How a small helical binder fits a phage protein surface

The target is a phage ABA sandwich domain-containing protein, and the sequence shown may be only one domain of it. The site combines strand residues (S68, N108, E110, K135, R136, M137) with loop residues in three stretches: L61 to L66, D99 to W107, and I140 with V142. Greasy side chains such as I65, L66, V106, W107 and M137 therefore lie among charged ones such as D99, K101, E110 and K135.

The binder is a 63-residue minibinder of three helices. In the starting model, helix 1 runs across the strands, helix 2 covers the I65 and L66 loop, and helix 3 reaches D99 and K101. All the structures, and the direction of every change in binding, are computed predictions that no measurement has confirmed.

Target sequence: MSLSDEIKAALEADSDLMDYLTGGIYNDVEEINRQNTPEAFDANGELEPCALIKLGTESKLRSGILNSVNTPITIYFYQRAGYNIIEPAMDLAYVDLNDKKIGSHVWNIEYDIAVHQQRDTALDCALGSLRFVAKRMREIEVAGS

Starting binder sequence: DDWREEFRLLFIYYFDGIKTGSASPARLAEYRRLAREFIRKFRVSRRLARRIYRRAARWVARN

Here is the predicted structure of the unmutated complex.
Amino acid sequence: MSLSDEIKAALEADSDLMDYLTGGIYNDVEEINRQNTPEAFDANGELEPCALIKLGTESKLRSGILNSVNTPITIYFYQRAGYNIIEPAMDLAYVDLNDKKIGSHVWNIEYDIAVHQQRDTALDCALGSLRFVAKRMREIEVAGS
Amino acid sequence: DDWREEFRLLFIYYFDGIKTGSASPARLAEYRRLAREFIRKFRVSRRLARRIYRRAARWVARN
């Protein structure tokens, strides 16, 4: 199960968050659109509040002792108009992920930054985002393995 | 200076391995060996090591 799959599952377990995000949470698409994420839109073709998880470039931490890595995580939140749905959703997602053990392979997810009250020009909608950093140990070899 | 966070991460894996029963005695011994390598390489005082160790233990207890 990938890091983004584990994050999606952790967020989807929060029913209060999913009550806000009626359009769902996505992680294996390039963008929110009618072709690739049809459930993000209602029967009239209007965008429902939804989120998209994107992983950034994984990098090595610098101790020289562990195979530890740092993976940026950005979660984009979309709302047709206004911010009254995605702002509370972002607050819930923060609580769900910050300083938490997520899945079997994700240790120590820490909040980094939020970007509030933006617009997505392609969807012509309200946009917000949260960024976290996931730190984990890549597998180590045990002596005699 | 990310070495402190990596040192804490090592103790997180150690204590979680104990709590969940997922780490063998050999794995736990290897984590202790790696902790000693951190102490030597970064000249970590006993006081600082215990502070970082305790932070990790508290995190595991909460999670």

Each round below changes the running best, which begins as this starting binder.

Round 1. Problem: I12 on helix 1 of the binder packs against W107 of the target. What happens with I12M, which swaps a branched side chain for a longer, unbranched one? Solution: The mutation is predicted to be advantageous, and the I12M design becomes the running best. M12 now packs on V106 and N108 instead of W107, while E30 elsewhere on the binder loses its contact with V142. A likely reason is that the flexible methionine settles more easily against this mixed surface.

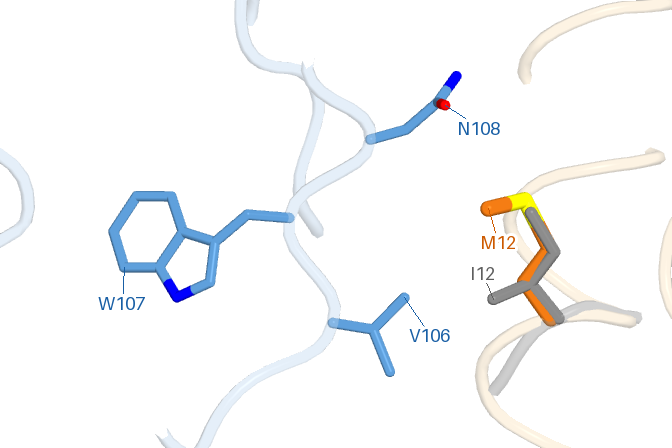
Close-up of I12M, with the old side chain gray, the new one orange, and target residues V106, W107 and N108 blue. In every panel, a dashed line is a polar contact in that particular model; only those that persist from model to model count as bonds in the text.

Round 2. Problem: L10, also on helix 1, packs on L66 of the target. Can the position hold a much larger aromatic side chain, as in L10W? Solution: The prediction is strongly damaging, and the running best stays as it is. W10 still packs on L66, but binder residue E6 loses its hydrogen bond to the backbone of R62. The indole is probably too bulky for a space that leucine fills.

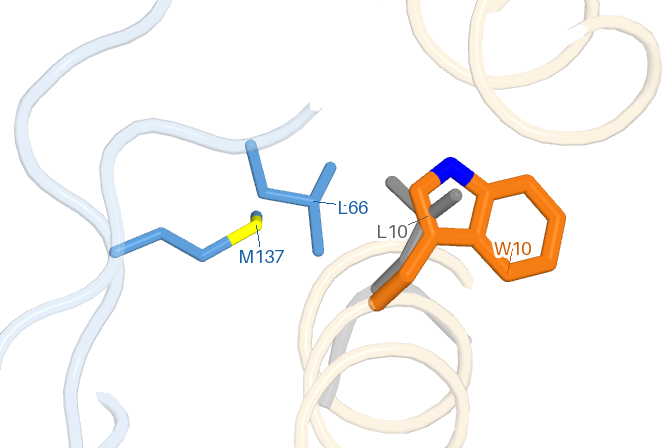
Close-up of L10W beside target residues L66 and M137.

Round 3. Problem: On helix 2 of the binder, L34 packs on I65 and L66. Does L34Y, which brings in an aromatic ring with a hydroxyl group, change the fit? Solution: It is predicted to be tolerated, scoring about level with the running best, which is kept. Y34 packs on the same two residues, I65 and L66. The position seems able to take a larger, partly polar side chain without gain or loss.

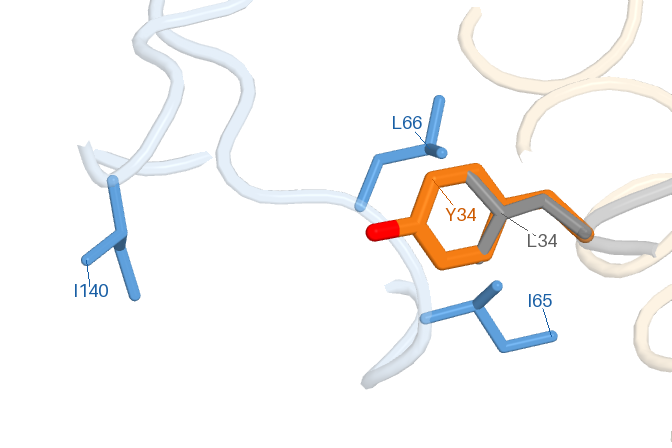
Close-up of L34Y with target residues I65, L66 and I140.

Round 4. Problem: T20, near the end of helix 1, only just reaches K101 of the target. Would T20V, which trades a hydroxyl for a methyl group at nearly the same size, matter? Solution: The mutation looks harmless in the prediction, with no clear difference from the running best, which carries on unchanged. V20 has the same marginal contact with K101. With so little contact on either side of the swap, there is probably little to alter.

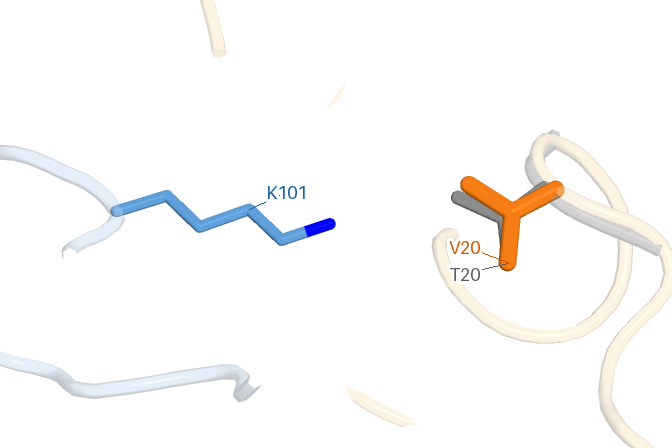
Close-up of T20V near target residue K101.

Round 5. Problem: Two mutations arrive together, L10F/F38Y. L10 packs on L66, while F38 on helix 2 packs on S63, I65 and L66. Do the two aromatic side chains work as a pair? Solution: The double mutant is a much poorer predicted binder, and the running best is retained. F10 turns to M137 and leaves L66, Y38 keeps I65 and L66 but not S63, and E6 loses its hydrogen bonds to the backbone of R62 and S63. R8 also comes near K135, like charge facing like. The loss probably reflects this disturbed packing, though the round cannot divide the blame between the two mutations.

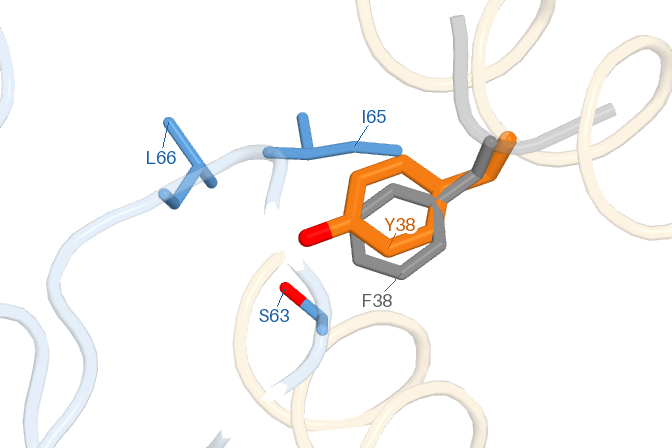
Close-up of F38Y with target residues S63, I65 and L66.

Round 6. Problem: F38 is now changed alone, with F38I. The phenylalanine packs on S63, I65 and L66; is a smaller, branched aliphatic side chain enough? Solution: F38I scores below the running best, which stays in place. I38 keeps I65 and L66 but gives up S63, and E6 loses its hydrogen bond to the backbone of R62, despite new packing by D2 on L61 and by E6 on L66. Isoleucine probably covers less of this surface than the flat ring does.

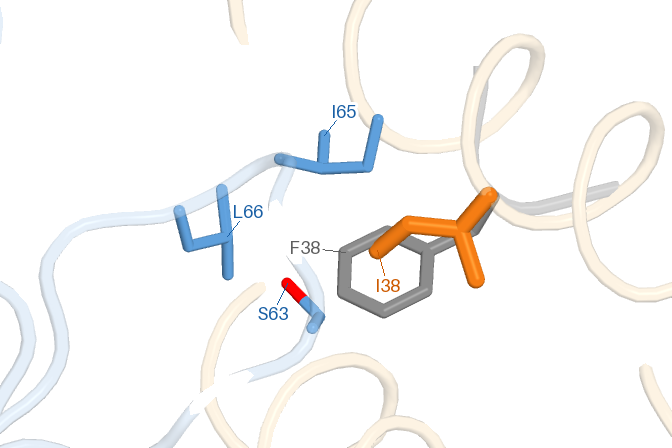
Close-up of F38I with target residues S63, I65 and L66.

Round 7. Problem: The pair R8Y/Y13H changes two helix 1 positions. R8 forms a salt bridge with E110, while Y13 packs on V106 and M137 and hydrogen-bonds to the backbone of both. What follows when both side chains are exchanged? Solution: The pair is predicted to be helpful and becomes the running best, with I12M still in place. Y8 packs on N108, and H13 keeps its packing on V106 and M137 without the hydrogen bonds. W3 gains S63, while W59 loses a hydrogen bond to D99. On paper more polar contacts go than come, so the contacts do not explain the gain, and neither mutation can claim it alone.

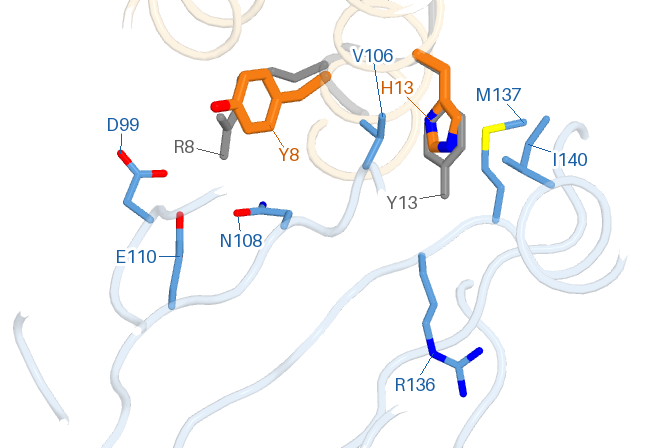
Close-up of R8Y and Y13H with target residues D99, V106, N108, E110, R136, M137 and I140.

Round 8. Problem: L34 returns to the test, this time in the new background, where it packs on I65 alone. What does L34Q, a polar side chain of similar length, do there? Solution: It is a better predicted binder, and L34Q joins I12M, R8Y and Y13H in the running best. Q34 still packs on I65, and E6 regains its hydrogen bond to the backbone of R62. Position 34 may be exposed enough to favor a polar group, though the contacts at the residue itself hardly change.

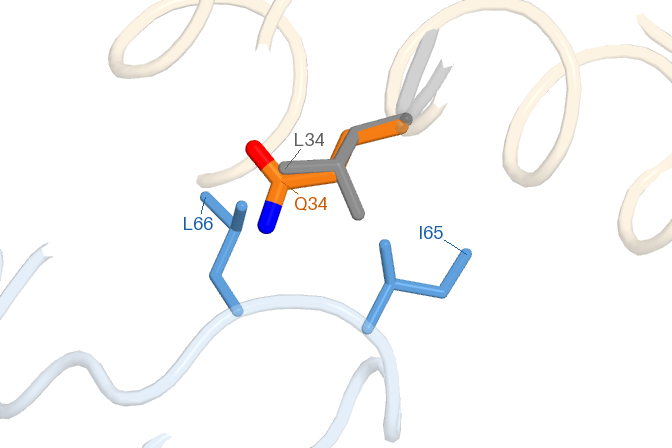
Close-up of L34Q with target residues I65 and L66.

Round 9. Problem: H13W/N63T pairs a helix 1 position with the end of the chain. H13 packs on V106 and M137; N63 packs on K100 and K101 and hydrogen-bonds to the backbone of K101. Can a large ring at one place go with a shorter side chain at the other? Solution: The combination is predicted to be severely harmful, so the running best is unchanged. W13 spreads over S68, V106, R136 and M137, yet Y8 loses N108, L9 loses R136, and T63 keeps no steady contact with the target. Crowding by the tryptophan and the lost lysine contacts could both contribute, and the round does not separate them.

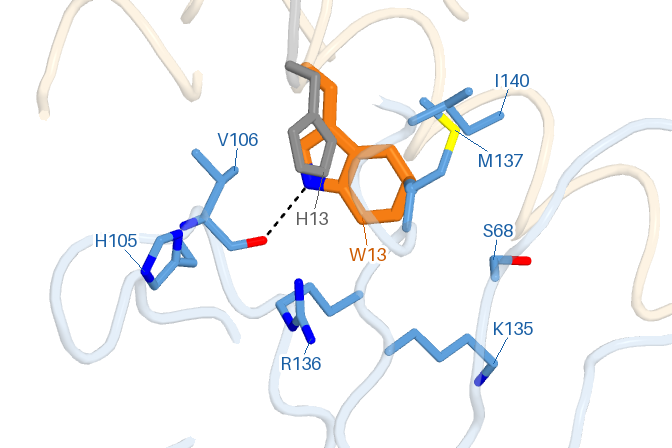
Close-up of H13W with target residues S68, H105, V106, K135, R136, M137 and I140.

Round 10. Problem: H13 packs on V106 and M137 from within helix 1. What does H13P do to a position in the middle of a helix? Solution: H13P scores far below the running best, which remains. The model does not place P13 reliably, so its contacts cannot be read. Proline is a well-known helix breaker, and that is the likely cause here.

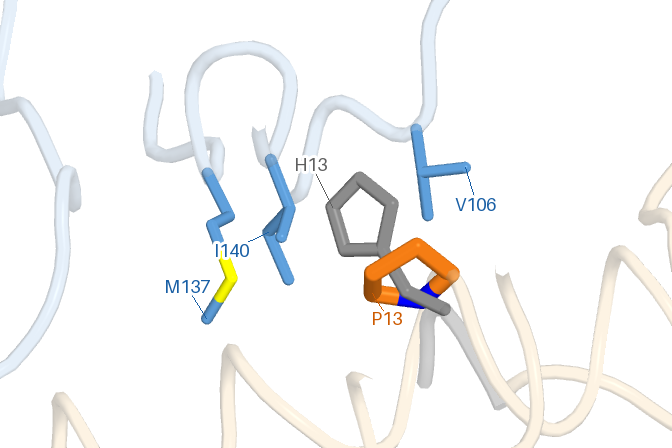
Close-up of H13P near target residues V106, M137 and I140.

Round 11. Problem: R27Y/F38Y changes two helix 2 positions. R27 lies at the margin, with only slight contact to I140 and V142, while F38 packs on S63, I65 and L66. Do two tyrosines improve the helix? Solution: The prediction is heavily damaging, and the running best is kept. Y27 does pack on I140 and V142, and Y38 hydrogen-bonds to S63 while still covering I65 and L66. Elsewhere E6 loses the backbone of R62, Y8 loses N108 and L9 loses M137. The added contacts seem not to repay those losses, but which tyrosine is responsible stays open.

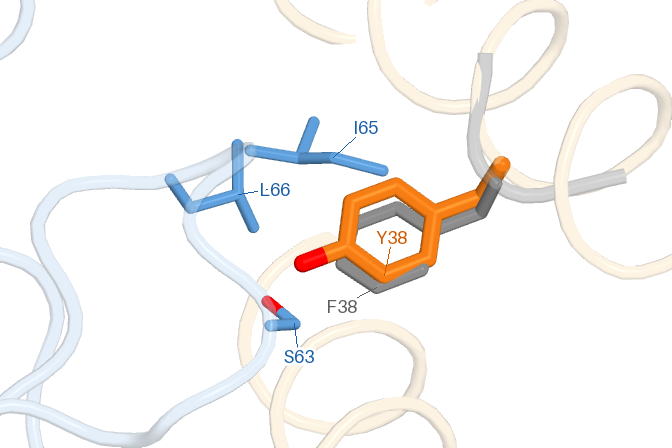
Close-up of F38Y, from the round that also carries R27Y, with target residues S63, I65 and L66.

Round 12. Problem: L10A/A26L shrinks one side chain and enlarges another. L10 packs on L66 and M137, and A26 on helix 2 has only a fleeting contact with V142. Does the exchange balance out? Solution: It is a far poorer predicted binder, and the running best stands. A10 still meets L66 but no longer reaches M137, and L26 finds no steady partner on the target. The small alanine probably leaves greasy surface uncovered, though A26L may share in the loss.

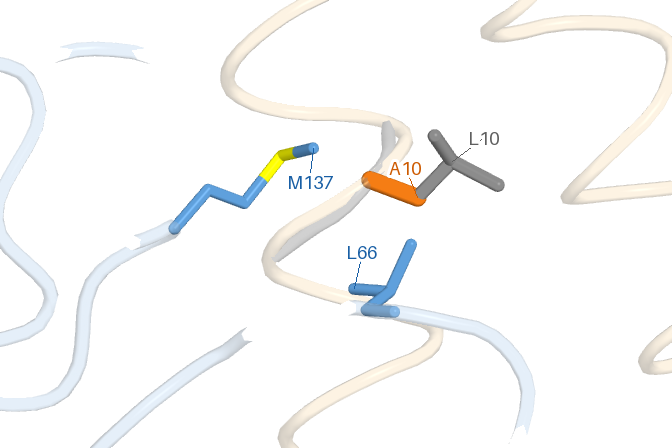
Close-up of L10A with target residues L66 and M137.

Round 13. Problem: R27 makes only slight contact with I140 and V142. Does R27F, tested by itself, make better use of these greasy neighbors? Solution: The mutation is predicted to be harmful, and the running best does not change. F27 packs on V142, so the result comes in spite of a firmer contact. A nonpolar ring at the edge of the site may simply suit the position less than a charged, water-friendly side chain.

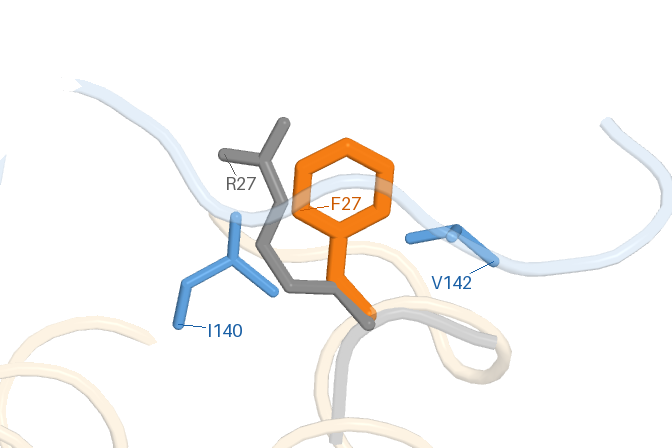
Close-up of R27F with target residues I140 and V142.

Round 14. Problem: R62 on helix 3 forms a salt bridge with D99 of the target. Is the arginine itself needed, or will another positive side chain serve, as in R62K? Solution: R62K is predicted to be tolerated, level with the running best, which is carried on as it was. K62 forms the same salt bridge with D99. Positive charge is probably what counts here.

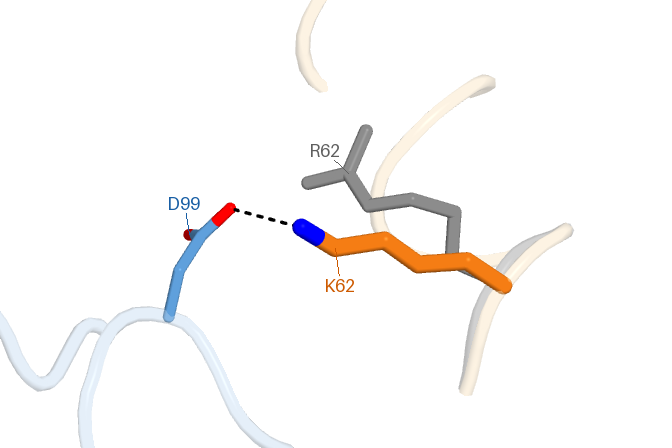
Close-up of R62K with target residue D99.

Round 15. Problem: L10V/H13Q alters two helix 1 positions. L10 packs on L66 and M137, and H13 on V106 and M137. Can a slightly smaller greasy side chain and a flexible polar one take over? Solution: The pair scores below the running best, which holds. V10 keeps L66 but not M137, whereas Q13 keeps both its partners and adds a hydrogen bond to the backbone of V106. The shorter reach of valine is a plausible cause, but the pair leaves the role of Q13 uncertain.

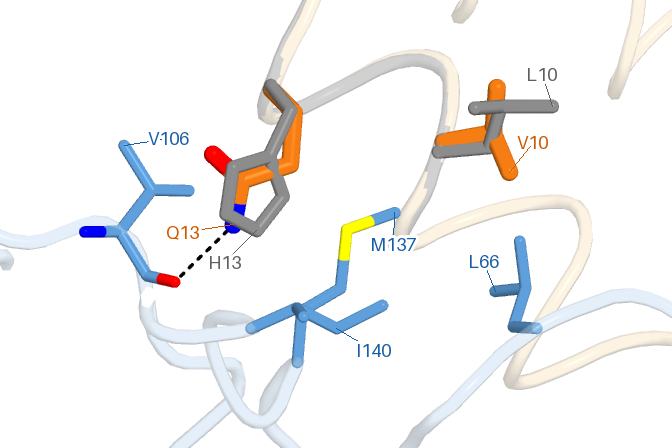
Close-up of L10V and H13Q with target residues L66, V106, M137 and I140.

Round 16. Problem: F38 packs on S63, I65 and L66. Does F38L, greasy but without a ring, preserve that? Solution: It is predicted to be badly damaging, and the running best remains in force. L38 holds only I65, and E6 loses its packing on S63 and its hydrogen bond to the backbone of R62, though it gains one to the backbone of S68. Leucine is probably too small to cover what the ring covers.

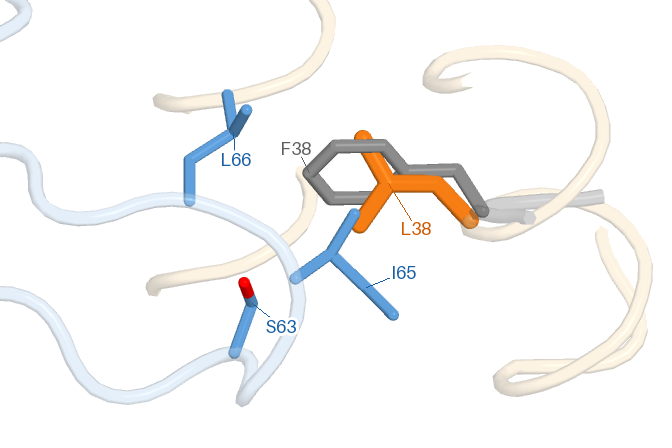
Close-up of F38L with target residues S63, I65 and L66.

Round 17. Problem: R27S/F38M joins a short polar side chain to a long, flexible greasy one. R27 has slight contact with I140 and V142; F38 packs on S63, I65 and L66. Is methionine a fair stand-in for the ring? Solution: The double mutant is a poorer predicted binder, so the running best is left alone. M38 keeps I65 and L66 but loses S63, and S27 scarcely reaches V142. D2 gains contacts with R62, while E6 loses its hydrogen bond there. The missing ring may explain the drop, with a possible share from R27S.

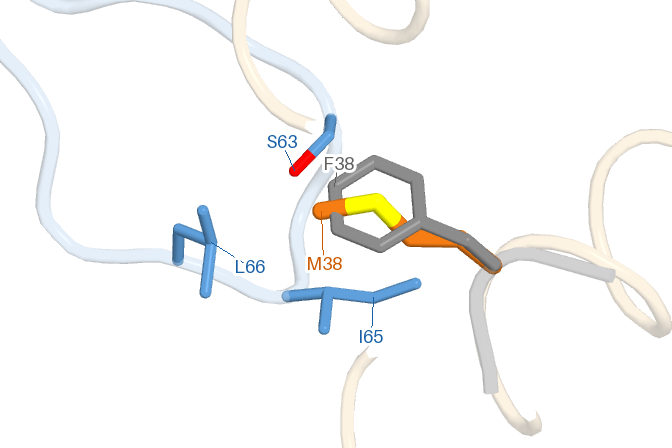
Close-up of F38M with target residues S63, I65 and L66.

Round 18. Problem: E30 on helix 2 lies close to V142 but has little contact with it. What does reversing its charge, E30K, bring? Solution: The change is predicted to be harmless, about equal to the running best, which is not replaced. K30 forms a salt bridge with E139, R27 forms one with E141, and Q34 hydrogen-bonds to the backbone of I65. Salt bridges at an exposed edge often add little, because water competes for the charges, and that may be so here.

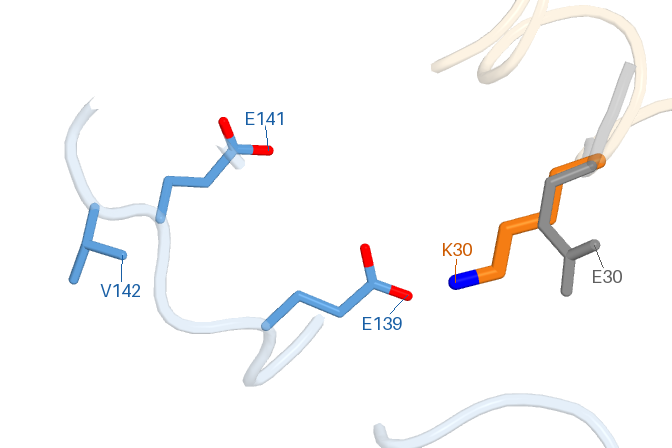
Close-up of E30K with target residues E139, E141 and V142.

The overall best is the design from round 8, which carries I12M, R8Y, Y13H and L34Q and is predicted to bind far better than the starting binder.

Final binder sequence: DDWREEFYLLFMHYFDGIKTGSASPARLAEYRRQAREFIRKFRVSRRLARRIYRRAARWVARN

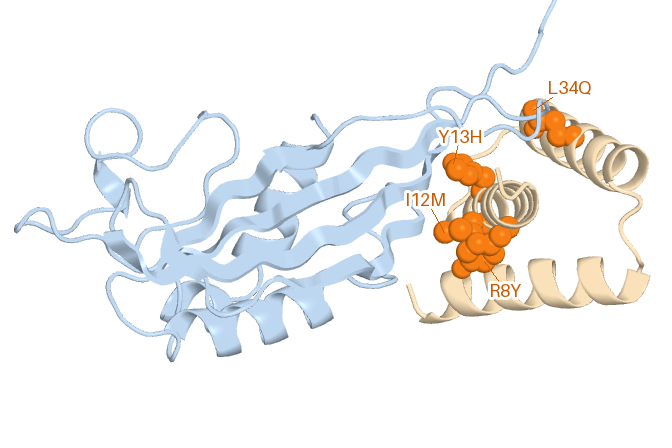
The whole final complex, with the target pale blue, the binder pale orange, and the side chains that differ from the start shown as orange spheres.

What does this target want from a binder? The predictions favor an aromatic, fully greasy side chain at position 38, over S63, I65 and L66. Isoleucine and leucine are both predicted to be worse there on their own, and tyrosine and methionine fare poorly in combinations. Position 10, facing L66 and M137, favors leucine: tryptophan alone is predicted to be harmful, and phenylalanine, alanine and valine all sit in losing pairs.

Along the strands, methionine is favored over isoleucine at position 12. Y8 and H13 are favored as a pair, with their separate shares unknown. Proline at 13 is best avoided; tryptophan and glutamine there are doubtful, since each was tested beside another mutation. At position 34, glutamine is favored over leucine, while tyrosine was merely neutral in an earlier background.

Charge matters at chosen points. Position 62 wants a positive side chain facing D99, and lysine or arginine will do. At the edge, R27 is better kept than replaced by phenylalanine, while positions 20 and 30 appear forgiving. The final model also relies on E6 bonding to the loop at R62 and S63, on D16 paired with K101, and on W59 beside D99, but none of these was varied, so their importance is only inferred. Above all, the predictions warn against judging a mutation by its new contacts alone, since several side chains gain contacts here while the design as a whole is predicted to bind less well.